# Antibody design against a Campylobacter concisus DUF1566 protein

The target is a DUF1566 domain-containing protein from Campylobacter concisus.

Target sequence: HAEELSTACYRDNDKNVVICSEKKLGRLMWQDEKQSFQGTWEQAQEYCKIVNLAGYRDWRLPTETELLSITERSNPALNTAFKYIADPKYSDYWSQTKYAIGSSYPWFVGFSLGYAGWNCVYCRLFVRCVRQY

Starting antibody Fv, with heavy (HC) and light (LC) chains each numbered sequentially: VH: QVQLVQSGAEVKKPGSSVKVSCKASGGSSNDYDISWVRQAPGQGLEWMGGIFLFLEKPNYAQKFQGRVTITADESTSTAYMELSSLRSEDTAVYYCARHDIGDRYFEFWGQGTLVTVSS VL: DIVMTQSPDSLAVSLGERATINCKSSQSLFHRTQKKNLLAWYQQKPGQPPKLLIYWASTRASGVPDRFSGSGSGTDFTLTISSLQAEDVAVYYCQQYLSRLLTFGQGTKVEIK

Modelled complex:
Amino acid sequence: HAEELSTACYRDNDKNVVICSEKKLGRLMWQDEKQSFQGTWEQAQEYCKIVNLAGYRDWRLPTETELLSITERSNPALNTAFKYIADPKYSDYWSQTKYAIGSSYPWFVGFSLGYAGWNCVYCRLFVRCVRQY
Amino acid sequence: QVQLVQSGAEVKKPGSSVKVSCKASGGSSNDYDISWVRQAPGQGLEWMGGIFLFLEKPNYAQKFQGRVTITADESTSTAYMELSSLRSEDTAVYYCARHDIGDRYFEFWGQGTLVTVSS
Amino acid sequence: DIVMTQSPDSLAVSLGERATINCKSSQSLFHRTQKKNLLAWYQQKPGQPPKLLIYWASTRASGVPDRFSGSGSGTDFTLTISSLQAEDVAVYYCQQYLSRLLTFGQGTKVEIK
Repeated sequence: HAEELSTACYRDNDKNVVICSEKKLGRLMWQDEKQSFQGTWEQAQEYCKIVNLAGYRDWRLPTETELLSITERSNPALNTAFKYIADPKYSDYWSQTKYAIGSSYPWFVGFSLGYAGWNCVYCRLFVRCVRQY
Repeated sequence: QVQLVQSGAEVKKPGSSVKVSCKASGGSSNDYDISWVRQAPGQGLEWMGGIFLFLEKPNYAQKFQGRVTITADESTSTAYMELSSLRSEDTAVYYCARHDIGDRYFEFWGQGTLVTVSS
Repeated sequence: DIVMTQSPDSLAVSLGERATINCKSSQSLFHRTQKKNLLAWYQQKPGQPPKLLIYWASTRASGVPDRFSGSGSGTDFTLTISSLQAEDVAVYYCQQYLSRLLTFGQGTKVEIK
């Protein structure tokens, strides 16, 4: 029971963000807005750089490990503090992490079934920006 | 290159618990999961659960929820599976197996640990 | 959970003949972003751990002989051994990895006729 709650999260409903504490990753603030950006990997990185949310402008694309830290055994496989998911049947989100050093294939994490995979940089996936809190 | 080495065979009484270790070595990446798969004599493979080593974050098959505890020590690249309230039908070979974060097929397997539960 | 059902449970095939093993999943294993079917096949010989043969339904793992091939999509998958050899006597398992809750088929025993 207790070992399945490795990430403690709470939502700030006024600011549309979720704050999560994780032993290995520290405290992270996550975008949680009704509308989800969808784009290529380059567009995803640029989108996070221009996000102005909760009074902050230092947003970035999460690493694959950061995205995996907010997966859960729930349905969808997203921590229940989050209010929004882009598509109930298809919820694949870009990470900034490359599949291998020098690879052109970034990782993504899917929250419908809690799957991590990699895809071509010109494919279009959803974005959930993060920042260190 | 990649090797998974498990702890030795165990003989246990009903109602007790067993803890099996799996030490991973080799390879160039630490971004992987260790899963536990058991096989009763003459039976098929049954996934019990796994753990993402870096985050030490476990995931369990529903059948074993509440009886199995999977832990890890990332610093030693070692995963542990503890099964409690043992019954005779828990007699099996317990394998650990490794997969990358994304593609969850098992390329690397431990040698297996026989756990015998007898009254 | 995604239920994996193999057929037949056992199969006897003459040396050099074709062996065919079917695997059916309770839901599609096609991941539209990866554009791949997330299914693996394993061979297990007595007293040994399983050995990966096929991943992504049809891609042979390193070192696996060409006589092993995988095919199928969606919910229906096939492992084919084009010319059975003596060392191919084993139990074969399919496994889905679309869900984070991994499941195996019940296994198919292949024997020499």

All structures and binding changes here are computed predictions, not experimental observations.

## Step 1: HC F52T and LC Y97V

What happens when HC F52T and LC Y97V shrink two aromatic residues?

Prediction: Computed binding goes down sharply, and the starting design remains the current lead. HC Phe52, in CDR-H2, rests on the target's helical Leu68, while LC Tyr97, in CDR-L3, has no stable target contact. The variant cannot be placed reliably on the target. Lost hydrophobic contact or weakened loop support could be responsible.

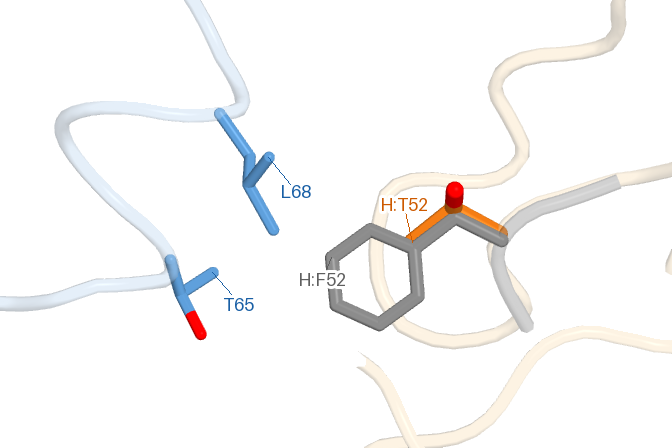
HC F52T near target Thr65 and Leu68, with the old side chain gray, the new one orange and target residues blue. The close-ups each come from a single predicted structure, whose polar contacts are dashed; the description keeps to bonds found in a majority of the models.

## Step 2: LC L98H

How does CDR-L3 respond to the polar ring of LC L98H?

Prediction: Predicted affinity is essentially unchanged, and the swap is not kept. LC Leu98 lies against target Leu113, which histidine only grazes. Meanwhile, LC Arg100 gains a hydrogen bond to the backbone of target Arg73, possibly offsetting the loss.

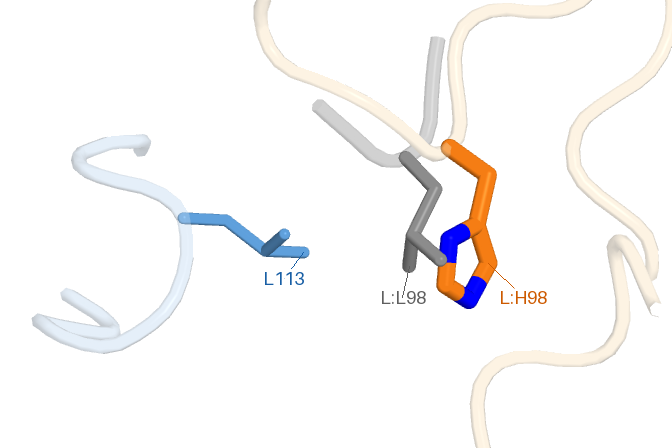
LC L98H beside target Leu113.

## Step 3: HC L55F and HC R104A

What follows from enlarging one side chain with HC L55F and trimming another with HC R104A?

Prediction: The design is far less likely to bind, by the model, and is dropped. HC Leu55 nestles among target Leu25, Thr65 and Ser69. HC Arg104, in CDR-H3, touches target Tyr115 and hydrogen-bonds to the Gly114 backbone. No dependable bound structure emerges. Phenylalanine may crowd its site, and alanine cannot replace arginine's side-chain bond, but their effects are inseparable here.

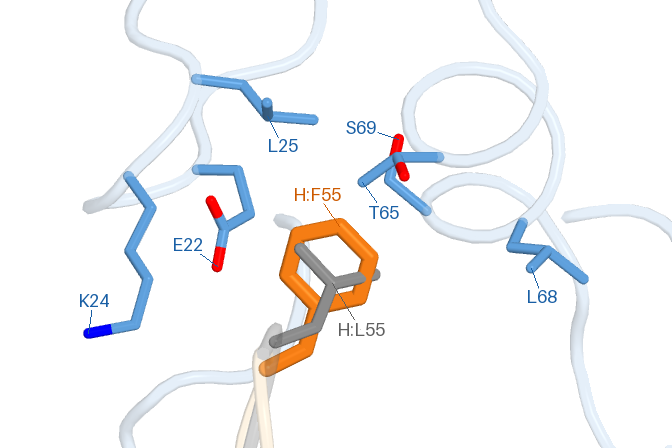
HC L55F among target Leu25, Thr65, Leu68 and Ser69.

## Step 4: HC F54L

Can leucine stand in for phenylalanine in HC F54L?

Prediction: Predicted affinity decreases, so the current lead stays. HC Phe54, in CDR-H2, contacts target Lys24 and Thr65, and its backbone hydrogen-bonds to Lys24. Leucine merely brushes both residues and loses the bond. In this setting, those losses seem to outweigh a new hydrogen bond from LC Arg100 to the target's Arg73 backbone.

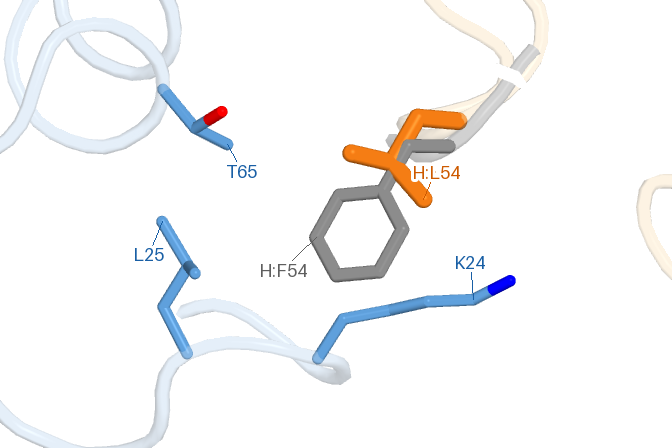
HC F54L near target Lys24, Leu25 and Thr65.

## Step 5: HC E56Q and LC H31I

What comes of removing a charge with HC E56Q and a ring with LC H31I?

Prediction: This pair is predicted to bind much worse and is discarded. HC Glu56 forms a salt bridge with target Lys23, while LC His31, in CDR-L1, sits against target Phe108 and Tyr115. The variant's placement is too uncertain to interpret. Losing either the charge pair or the ring contact could contribute.

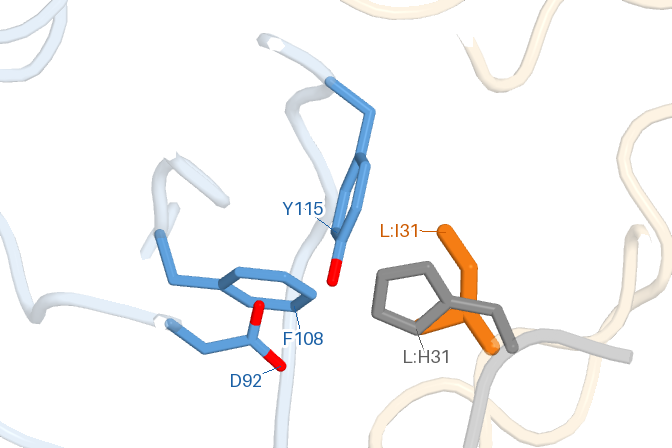
LC H31I near target Asp92, Phe108 and Tyr115.

## Step 6: LC L101W

What does the bulkier side chain of LC L101W do in CDR-L3?

Prediction: Computed binding goes up, and this design becomes the current lead. LC Leu101 hardly reaches target Arg73, whereas tryptophan lies against the target's Glu72, Arg73 and Ala77. Its broad ring plausibly covers loop surface that leucine leaves exposed. LC Asp1 also gains a salt bridge with target Arg73, although HC Lys57 loses its bridge with target Glu72.

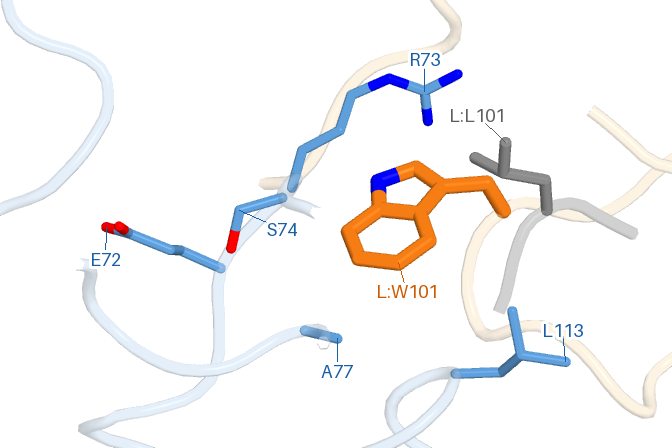
LC L101W beside target Glu72, Arg73 and Ala77.

## Step 7: HC G102W and LC Q34F

What if HC G102W and LC Q34F add two more aromatic rings?

Prediction: Predicted affinity decreases steeply, and neither swap survives. HC Gly102 skims target Trp107, Tyr115 and Ala116. LC Gln34 contacts target Tyr115 and hydrogen-bonds to the Trp118 backbone. The model finds no convincing arrangement for the variant. Tryptophan may not fit where glycine does, and phenylalanine lacks glutamine's bonding amide.

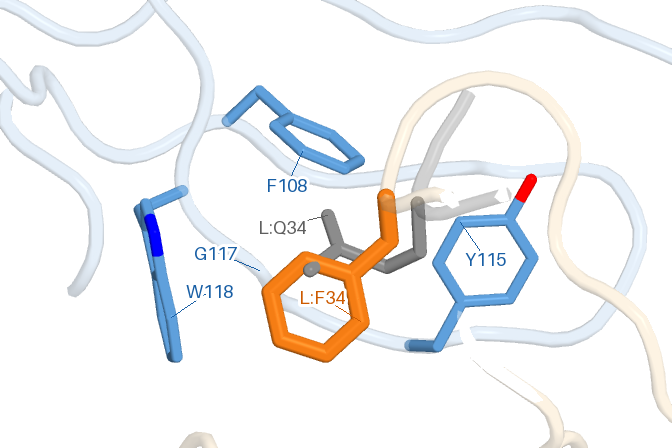
LC Q34F near target Phe108, Tyr115 and Trp118.

## Step 8: LC R100T

How does the shorter side chain of LC R100T fare?

Prediction: The variant is less likely to bind, by the model, and the current lead holds. LC Arg100 now hydrogen-bonds to target Thr71, touches Gly114 and bonds backbone to backbone with Leu113. Threonine keeps the latter two interactions but loses Thr71, suggesting that reach matters here. HC Pro58 and HC Tyr60 also lose contact with target Glu4.

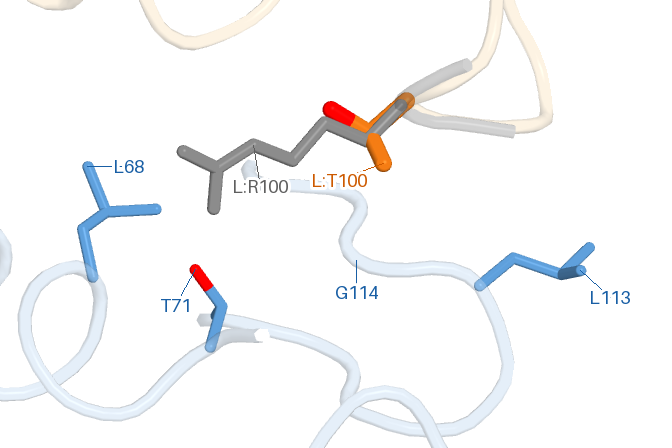
LC R100T near target Thr71, Leu113 and Gly114.

## Step 9: LC L98I and LC R100F

What happens when LC L98I and LC R100F reshape CDR-L3 together?

Prediction: Predicted affinity increases, and both swaps enter the current lead. LC Ile98 touches target Leu113, just as leucine does. LC Phe100 gives up arginine's hydrogen bond to target Thr71 but spreads across Leu68, Thr71, Gly114 and Tyr115. Its backbone bonds to both Leu113 and Gly114. A flat ring seems suited to this largely nonpolar patch, though neither swap is tested alone.

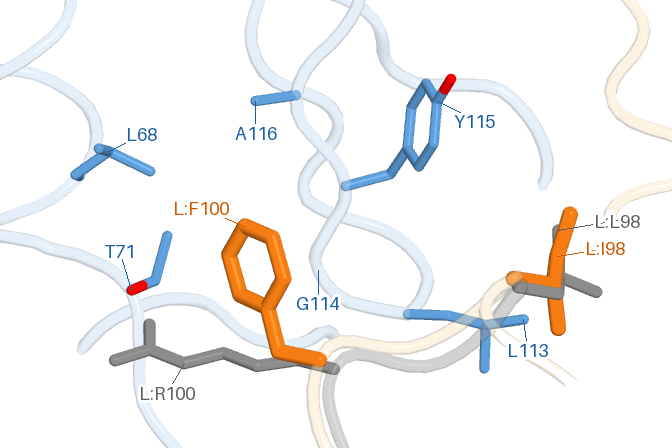
LC R100F and LC L98I near target Leu68, Thr71, Leu113 and Tyr115.

## Step 10: HC I101Y and LC L38F

What is the effect of replacing two aliphatic residues through HC I101Y and LC L38F?

Prediction: Computed binding goes down heavily, so both swaps are dropped. HC Ile101 contacts target Glu64 and Trp107, and tyrosine adds Leu68 and Ala116. However, LC Phe38 loses leucine's contact with target Tyr115, and HC Asp103 loses its hydrogen bond to that same residue. Disruption around Tyr115 may outweigh the added packing.

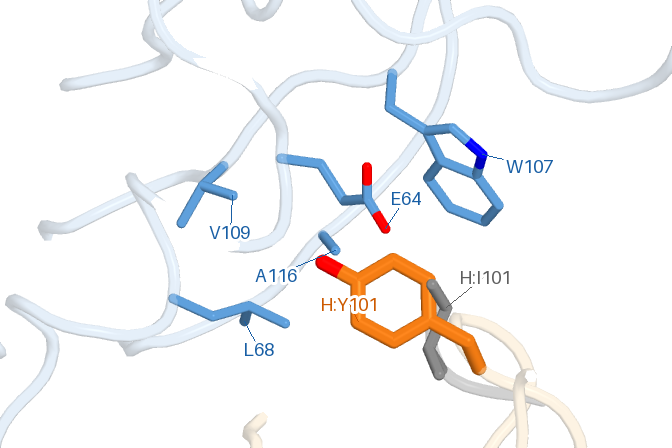
HC I101Y near target Glu64, Leu68, Trp107 and Ala116.

## Step 11: HC D31R and HC F54S

How does the charge reversal HC D31R combine with HC F54S?

Prediction: The pair is predicted to bind better and joins the current lead. HC Asp31, in CDR-H1, sits near the similarly charged target Glu64. Arginine removes that pairing and just brushes target Trp107. HC Phe54 by now rests only on target Thr65, and serine makes glancing contact with Lys24, Thr65 and Leu68. Relief of repulsion is a plausible explanation, with the ring perhaps mattering less than in step 4, but neither swap is isolated.

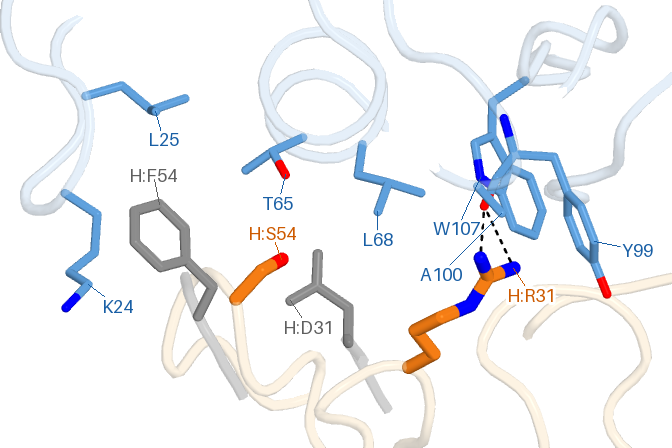
HC F54S and HC D31R near target Lys24, Thr65, Leu68 and Trp107.

## Step 12: HC E56G and LC T33E

What if HC E56G removes one acid while LC T33E introduces another?

Prediction: Computed binding goes down, leaving the current lead unchanged. HC Glu56 now forms a salt bridge with target Lys24, which glycine scarcely touches. LC Thr33 hydrogen-bonds to target Asp92 and contacts Phe108 and Asn119, whereas glutamate contacts only Leu125. Repulsion from Asp92 may displace it, though either swap could cause the decline.

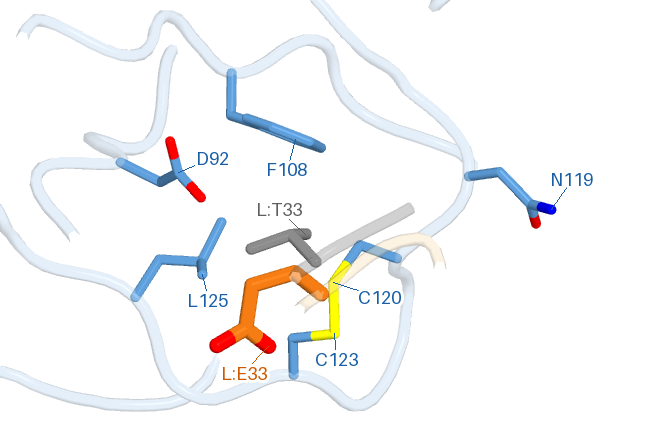
LC T33E near target Asp92, Phe108, Asn119 and Leu125.

## Step 13: HC R31D and HC D103R

What happens when HC R31D and HC D103R exchange charges between two loops?

Prediction: This design is much less likely to bind, by the model, and is set aside. HC Asp31 trades arginine's faint contact with target Trp107 for renewed proximity to the acidic Glu64. HC Arg103 loses aspartate's hydrogen bond to target Tyr115 and only skims Tyr99. Both changes could hurt.

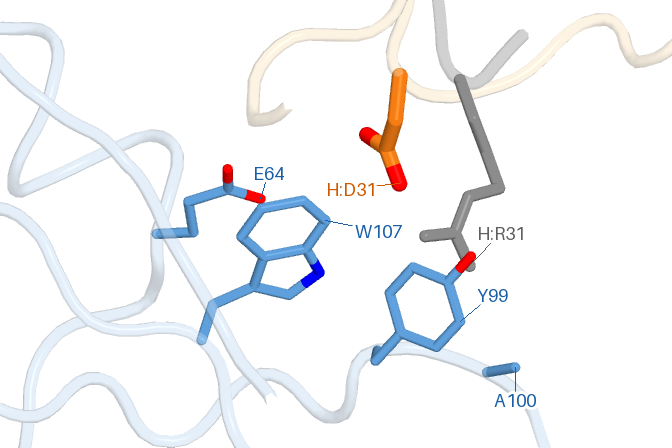
HC R31D near target Glu64, Tyr99 and Trp107.

## Step 14: LC I98L and LC F100L

How do two leucines, from LC I98L and LC F100L, serve CDR-L3?

Prediction: Predicted affinity decreases, and the current lead stands. Either residue at LC position 98 contacts target Leu113. LC Leu100 retains the Leu113 backbone bond and Gly114 packing, but loses phenylalanine's contacts with target Leu68, Thr71, Tyr115 and Ala116, along with the Gly114 backbone bond. This suggests that size and shape matter beyond hydrophobicity.

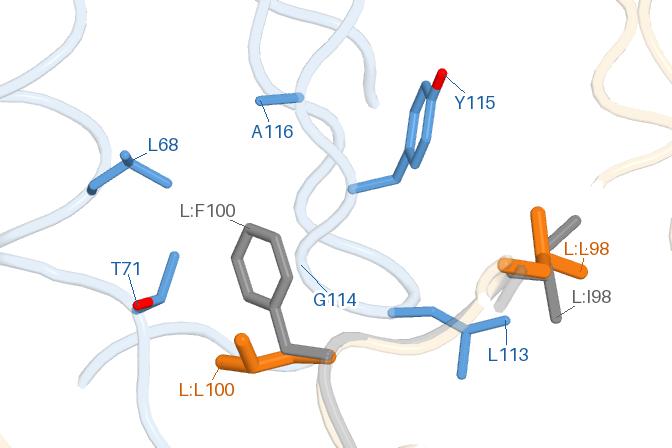
LC F100L and LC I98L near target Leu68, Thr71, Leu113 and Tyr115.

## What this target wants from a binder

The best design, from step 11, carries HC D31R, HC F54S, LC L98I, LC R100F and LC L101W. It is predicted to bind far better than the start, with a confidently modelled interface.

Final sequence: VH: QVQLVQSGAEVKKPGSSVKVSCKASGGSSNRYDISWVRQAPGQGLEWMGGIFLSLEKPNYAQKFQGRVTITADESTSTAYMELSSLRSEDTAVYYCARHDIGDRYFEFWGQGTLVTVSS VL: DIVMTQSPDSLAVSLGERATINCKSSQSLFHRTQKKNLLAWYQQKPGQPPKLLIYWASTRASGVPDRFSGSGSGTDFTLTISSLQAEDVAVYYCQQYISFWLTFGQGTKVEIK

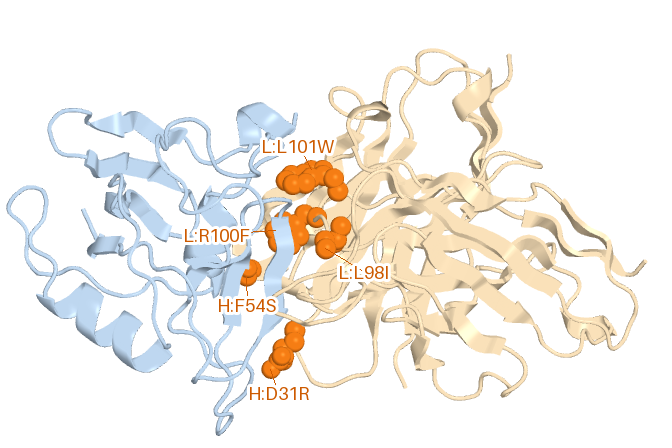
The whole final complex, with the target pale blue, the binder pale orange and side chains that differ from the start as orange spheres.

The predictions favor large aromatics in CDR-L3: LC Trp101 against the target's Glu72–Ala77 stretch, and LC Phe100 spanning target Leu68 to Tyr115 while its backbone bonds to Leu113 and Gly114. LC position 98 appears more tolerant.

They also favor keeping hydrophobic HC Phe52 and HC Leu55 on the target's Leu68 helix, and acidic HC Glu56 beside target Lys24. Target Tyr115 is held by hydrogen bonds from HC Asp103 and LC Gln34 and by packing from LC His31 and LC Leu38, while the hydroxyl of LC Thr33 suits target Asp92. Evidence for these positions comes from paired swaps, so their individual importance is uncertain.

The predictions argue against acids facing target Glu64 or Asp92, smaller side chains at LC position 100, and added bulk that disturbs the contacts around target Tyr115.